Substitutions in a nanobody directed at a Thalassospira Rap1a protein

The target is a Rap1a immunity protein domain-containing protein from Thalassospira sp., possibly a single domain of it.

Target sequence: MKRLLCTILLSLVVLPSANADTGNDLLSMCSDSRDEAQLYCVTYINGIVDGLSIVPNKTFCAPTGVDWRQVRDISIEYINGLPEFRHVLAAILVNSAMTEAFPCQN

Starting nanobody, numbered sequentially like the target: QVQLQESGGGLVQAGGSLRLSCAVSGIINSNYVAYWYRQAPGKQRELVAIIYVYDYTGYADSAKGRFTISRDNTKNTVYLQMDNLKPEDTAVYYCNAKLGGRDYWGQGTQVTVSS

Computed backbone of the complex, before any changes:
């Protein structure tokens, strides 16, 4: 009795390495007028800021009332101001922008 | 009060090295973003290097491979190591930090590279 083992050809398609977005990638989506691109821009930046606000050695302290629009605008302005440095990871640039805007107090 | 003070500038022959220091006072969190700028006579000030949060670094094309920005948190000092100096590196070098909507600048230190 032949056992038909379904030899599913598990072709290991070459999966691209997951890469963090750069300042160029983020700014490209944030500059795109399509609703999908604007949603990506806001959601990506807010995800970075939310994740970094709970780490033990956080570098910024946003006061109550700072909202996602302000966070987006701070991040975009910072990245726009550094054209030679936009190839740096977006998370570093967003974190640095927030740190400059809202340094933690004593 | 936040204060920045540069030192370590001087006259050096082409191909030589200098290390600039920026003594930082009045910033308690050691994880601030610091910048080195330079300004040659008759030219606009240009950004040379950045030390980001968590000591990630970035360099202008003119500095890549020759300059190294670093920080010693125990001395609260930011450094710019400049190697293989060229006459076009002659400028006043400034350190800078931006905090809470304020810009803080040192007084600058002169670097002169002779051919």

All structures and changes in binding described here are computed, not measured.

(1) Y52R+K98T is expected to weaken the complex greatly relative to the template, the best design so far and initially the starting nanobody. In the template, Y52 of CDR2 lies against target V88, I92 and L93, and K98 of CDR3 against target E100. The variant has no reliable pose. Placing a charge on a hydrophobic patch and removing one beside a glutamate could both contribute.

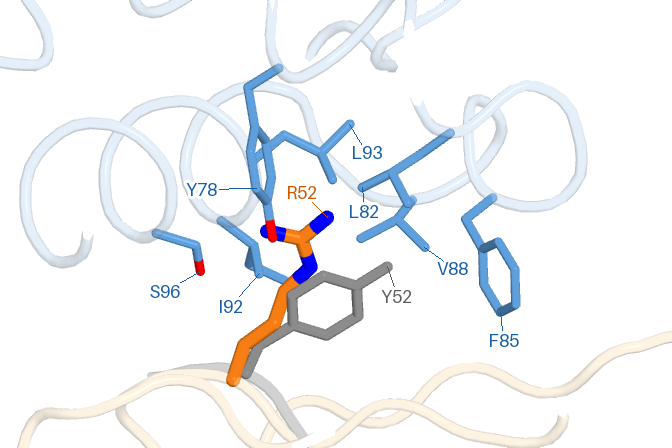
Y52R laid onto the template's pose, with the old side chain gray, the new one orange and target residues, including V88, I92 and L93, blue. Throughout, dashed lines are the polar contacts of just the one model drawn; the discussion ignores those that don't recur across predictions.

(2) In silico, Y32D should lower affinity sharply. Y32 in CDR1 only grazes target T99, yet its replacement leaves no dependable pose. So marginal a contact does not explain the loss; the ring may instead support the nanobody's own loop.

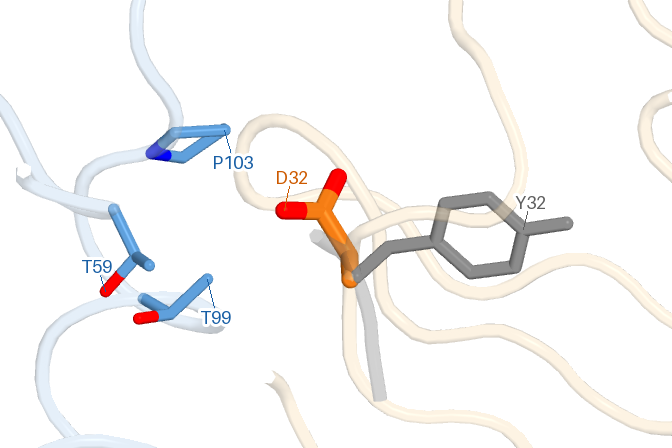
Y32D laid onto the template's pose, near target T59, T99 and P103.

(3) Upon Y35M, the complex is predicted to form far less readily. Y35 in CDR1 hydrogen-bonds to target Y78 and E100 and also rests against E100. Methionine has no hydroxyl to sustain these bonds, which probably explains why no convincing pose emerges.

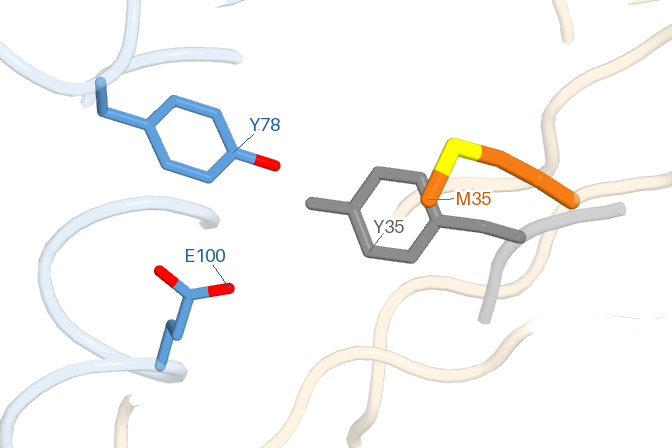
Y35M with target Y78 and E100.

(4) Predicted affinity after Y54T+L99W stands below that of the template. Y54 in CDR2 lies against target N57 and T59 and hydrogen-bonds to the N57 backbone, whereas the shorter threonine merely brushes target N95. In CDR3, tryptophan keeps the contact of L99 with target P103. Nanobody Y52 trades target V88 for S96, V53 loses target N95 and S96, and G101 gains a backbone hydrogen bond to target E100. The lost tyrosine contacts are a plausible, though not isolated, cause.

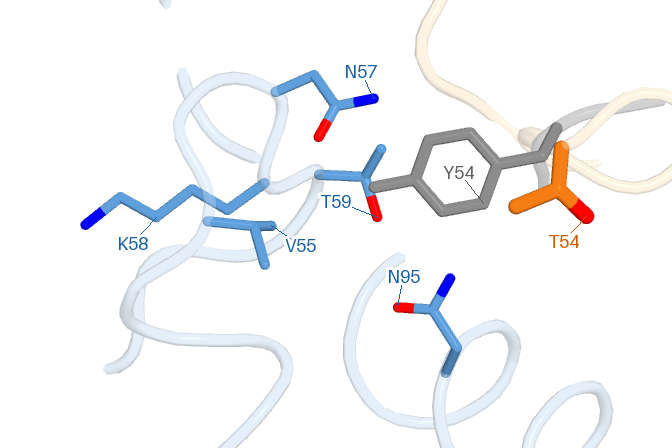
Y54T with target N57, T59 and N95.

(5) I28T+V53P favors binding in the model, and the variant becomes the template. In CDR1, threonine retains the isoleucine's contact with target N106 and offers it a more polar neighbor. In CDR2, proline keeps the valine's contacts with target T59, S96 and T99 but gives up N95. No contact is gained, so the benefit may come from a stiffer loop or a better polar match.

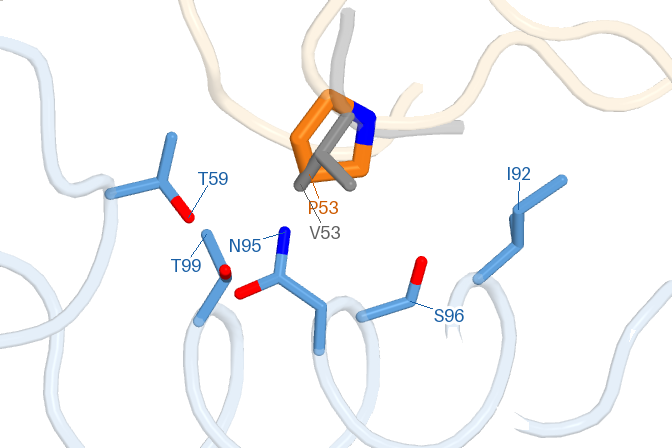
V53P with target T59, N95, S96 and T99.

(6) T28D+P53L amounts to a predicted downgrade to binding. Aspartate hardly reaches target N106, which T28 contacts, and leucine exchanges the proline's contact with target S96 for N95. Elsewhere, nanobody N31 loses target T59, V33 loses target E100, and Y54 loses its hydrogen bond to target N57. These scattered losses suggest that the loops sit less well, perhaps because leucine is too bulky.

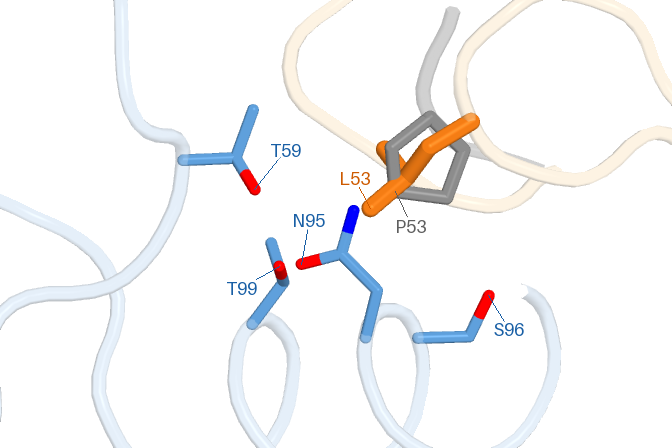
P53L with target T59, N95, S96 and T99.

(7) N29D+Y52E is expected to weaken the complex severely. N29 in CDR1 has only a glancing contact with target C104, while Y52 covers target V88, I92 and L93. No reliable pose remains. As in variant 1, a charge on this nonpolar patch is the likely problem, although again a second substitution accompanies it.

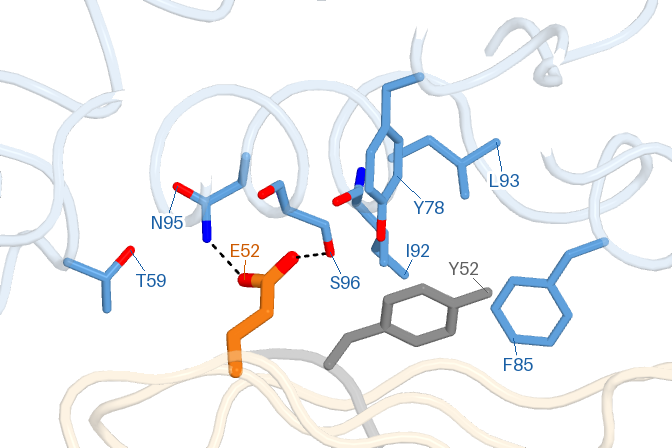
Y52E with target F85, I92, L93 and S96.

(8) In silico, Y56H should not appreciably alter affinity, and the template is retained. Histidine rests on target I92 just as the CDR2 tyrosine does, suggesting that a smaller ring suffices here.

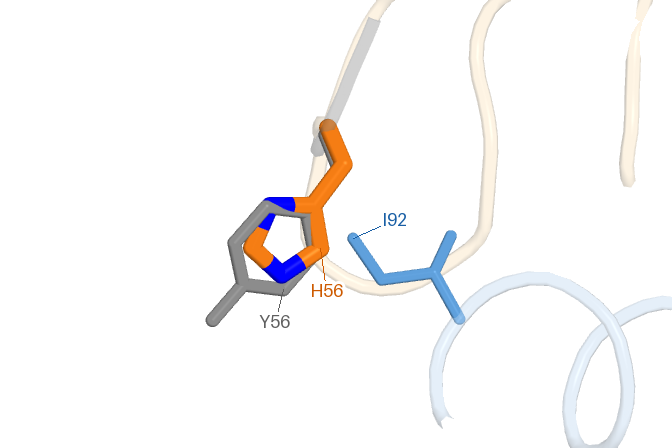
Y56H with target I92.

(9) Upon T28I+Y54A, the modelled complex forms much less readily. Isoleucine, like threonine, contacts target N106. Alanine makes no persistent target contact, forfeiting the tyrosine's hydrogen bond to target N57 and its packing against N57 and T59. Truncating Y54 probably dominates, though the reversion at nanobody position 28 may add to the loss.

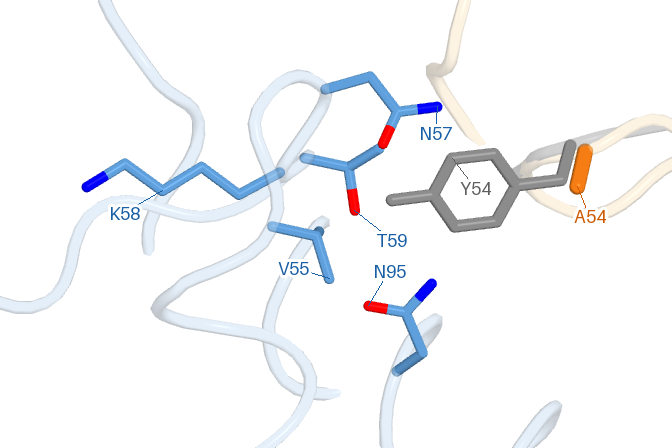
Y54A with target N57, K58 and T59.

(10) Predicted affinity after Y52V+G58L stands about level with that of the template, which is kept. Valine leaves the target V88, I92 and L93 patch and contacts only S96. Meanwhile, leucine in CDR2 packs against target F85 and V88, where G58 scarcely meets F85. Hydrophobic contact gained at one position may offset that lost at the other.

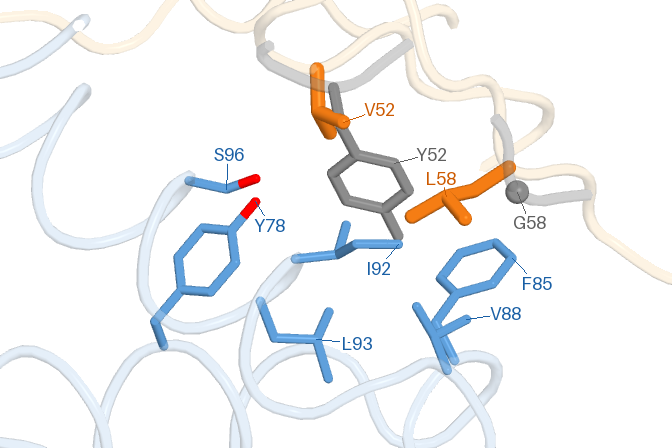
Y52V+G58L with target F85, V88, I92, L93 and S96.

(11) I50M strongly disfavors binding in the model. Both side chains contact target L82 and F85 from CDR2, so the contacts do not account for the result. The branched, less flexible isoleucine may simply fit this surface better.

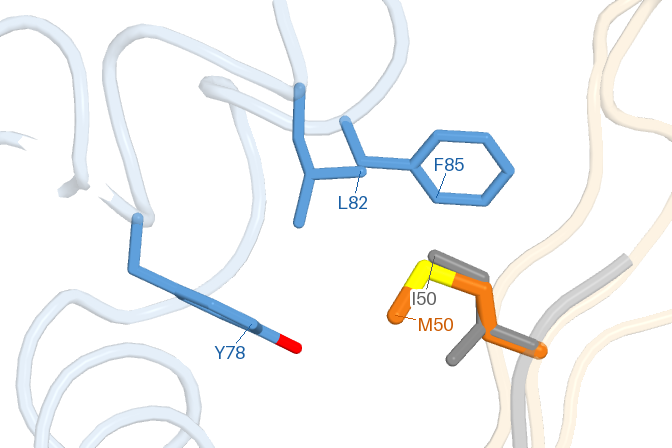
I50M with target Y78, L82 and F85.

(12) Y54Q is a predicted downgrade to binding. Glutamine only skims target N57 and T59 and does not reproduce the tyrosine's hydrogen bond to the N57 backbone. A flexible polar chain appears to be a poor substitute for the broad ring.

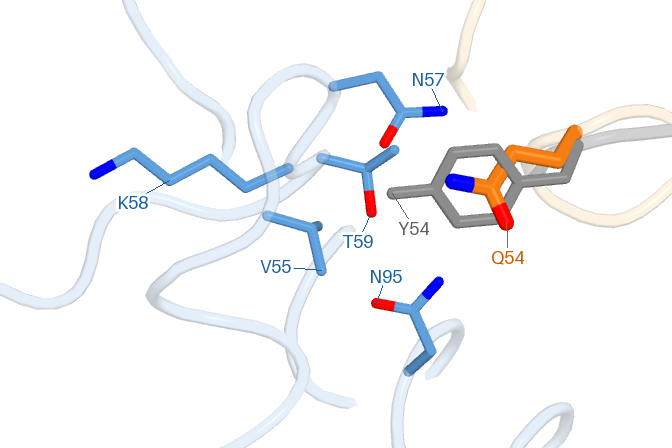
Y54Q with target N57 and T59.

(13) Y54L+Y59D is expected to leave the complex essentially unchanged, and neither substitution is carried forward. Leucine loses target N57, hydrogen bond included, but stays firmly against target T59. At nanobody position 59 in CDR2, tyrosine and aspartate alike barely reach target F85. Unless the aspartate compensates, the comparison with threonine, alanine and glutamine suggests that packing on T59 matters more than the hydrogen bond.

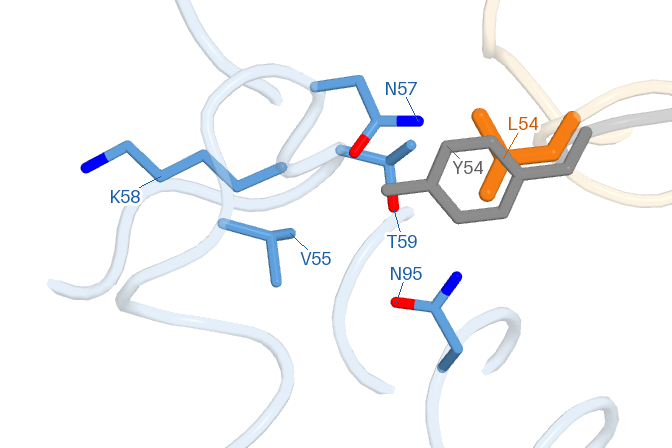
Y54L with target N57 and T59.

(14) In silico, Y52G should lower affinity greatly. Glycine vacates target V88, I92 and L93 and only grazes S96, and nanobody I50 loses target L82. New contacts of nanobody V33 with target T99 and P53 with target N95 apparently cannot compensate. Unlike in variant 10, no added side chain takes up part of the hydrophobic patch.

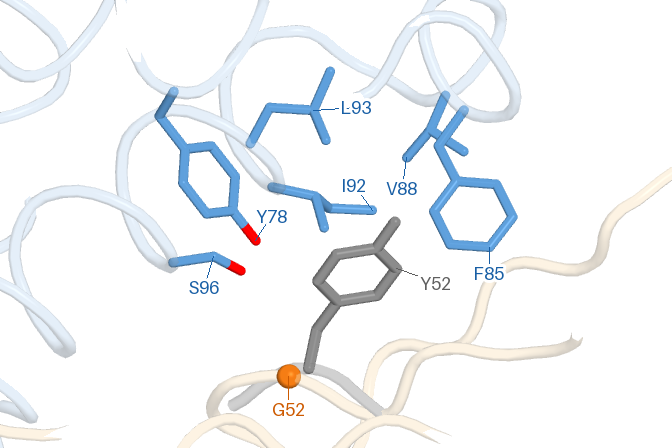
Y52G with target V88, I92, L93 and S96.

(15) Upon K98N, the complex is predicted to form far less readily. Asparagine still contacts target E100 but lacks the lysine's positive charge, and the adjacent nanobody L99 loses target P103. Both charge complementarity and the placement of CDR3 may depend on this lysine, consistent with variant 1.

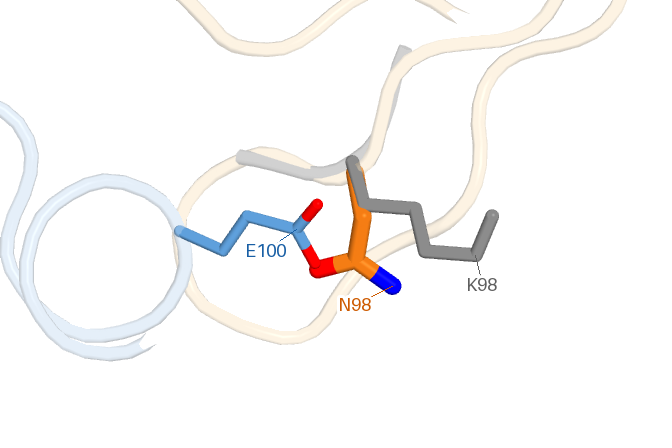
K98N with target E100.

(16) Predicted affinity after Y52F stands above that of the template, which this variant replaces. Phenylalanine keeps the contacts with target V88, I92 and L93 and adds S96. The tyrosine hydroxyl has no target hydrogen-bond partner, so removing it probably lets the ring settle on the nonpolar surface at less cost.

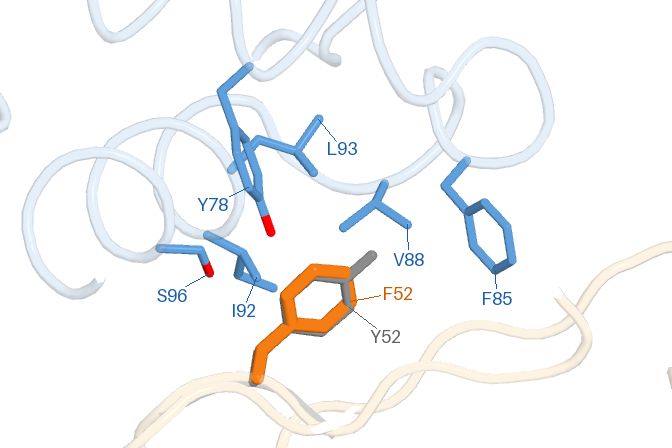
Y52F with target V88, I92, L93 and S96.

(17) Y32L+V33Y in CDR1 strongly disfavors binding in the model. Leucine loses the faint contact of Y32 with target T99. V33 lies against target S96 and E100, whereas the larger tyrosine meets T59 and T99 instead. Nanobody N29 gains a hydrogen bond to the target C104 backbone and framework L47 reaches target E84, but nanobody N31, I50 and L99 lose target T59, L82 and P103, respectively. Crowding at position 33 may shift the interface, although variant 2 shows that replacing Y32 alone can be costly.

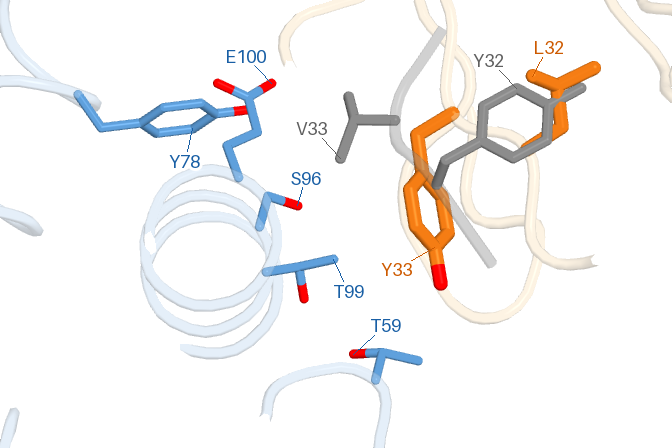
Y32L+V33Y with target T59, S96, T99 and E100.

(18) F52V+Y54H amounts to a large predicted downgrade to binding. It replaces both the ring on target V88, I92, L93 and S96 and the tyrosine on target N57 and T59, and no credible pose results. The valine here lacks the L58 that accompanies it in variant 10, and the histidine's share cannot be separated.

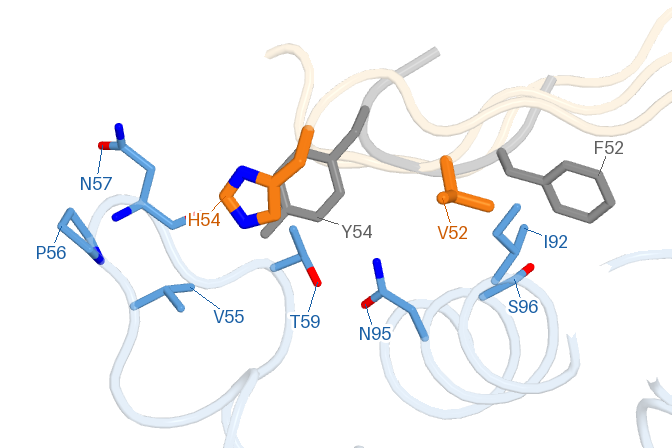
F52V+Y54H with target N57, T59, I92 and S96.

(19) G58A+L99R is expected to strengthen the complex, and both substitutions are carried forward. Alanine turns the glycine's marginal contact with target F85 into definite packing. Arginine keeps the leucine's contact with target P103 and adds a hydrogen bond to the target C104 backbone. Either gain, or both, could be responsible.

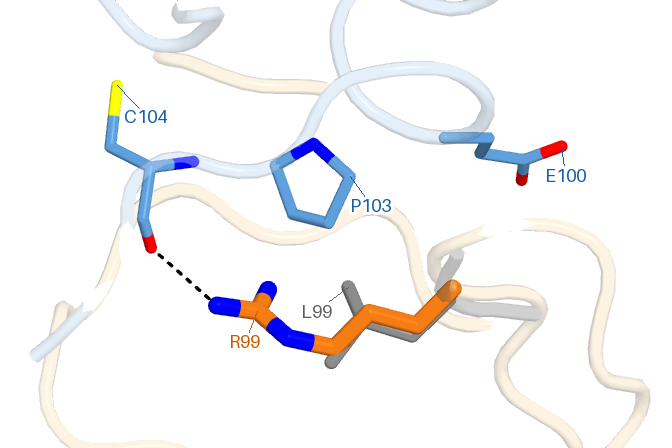
L99R with target E100, P103 and C104.

The best design overall carries I28T+Y52F+V53P+G58A+L99R and is predicted to bind far better than the starting nanobody. In its confidently modelled interface, T28 also hydrogen-bonds to the target N106 backbone, while F52 lies on target V88, I92 and L93 without the S96 contact.

Final sequence: QVQLQESGGGLVQAGGSLRLSCAVSGITNSNYVAYWYRQAPGKQRELVAIIFPYDYTAYADSAKGRFTISRDNTKNTVYLQMDNLKPEDTAVYYCNAKRGGRDYWGQGTQVTVSS

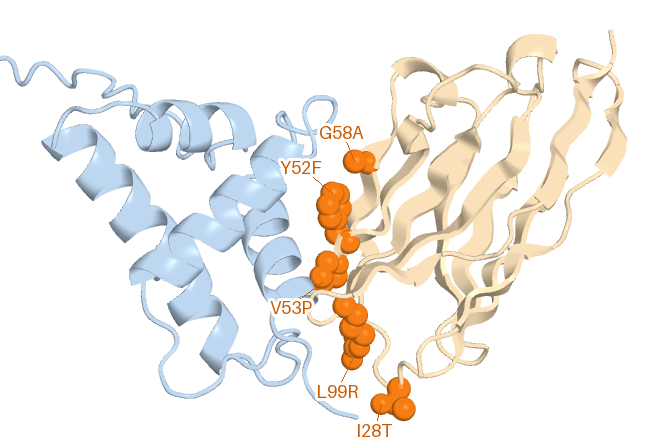
The final complex, with the target pale blue, the nanobody pale orange and side chains that differ from the start as orange spheres.

The predictions favor a binder that covers the target's hydrophobic surface at L82, F85, V88, I92 and L93 with well-fitted nonpolar groups: isoleucine at nanobody position 50, phenylalanine at 52 and a ring at 56. Around the target's helical E100, they favor Y35, which also hydrogen-bonds to target Y78, and the positive K98, alongside a backbone hydrogen bond from nanobody G100. The target loop at N57 and T59 appears to need a sizeable packing side chain at position 54, tyrosine or possibly leucine. T28 with P53, and A58 with R99, are favored as pairs; T28 and R99 offer hydrogen bonds to the backbone of the target's C-terminal segment.

The predictions disfavor glycine at nanobody position 52, methionine at 35 or 50, aspartate at 32, glutamine at 54 and asparagine at 98. Combined substitutions further suggest avoiding charge at 52, small side chains at 54 and added bulk at 33 or 53.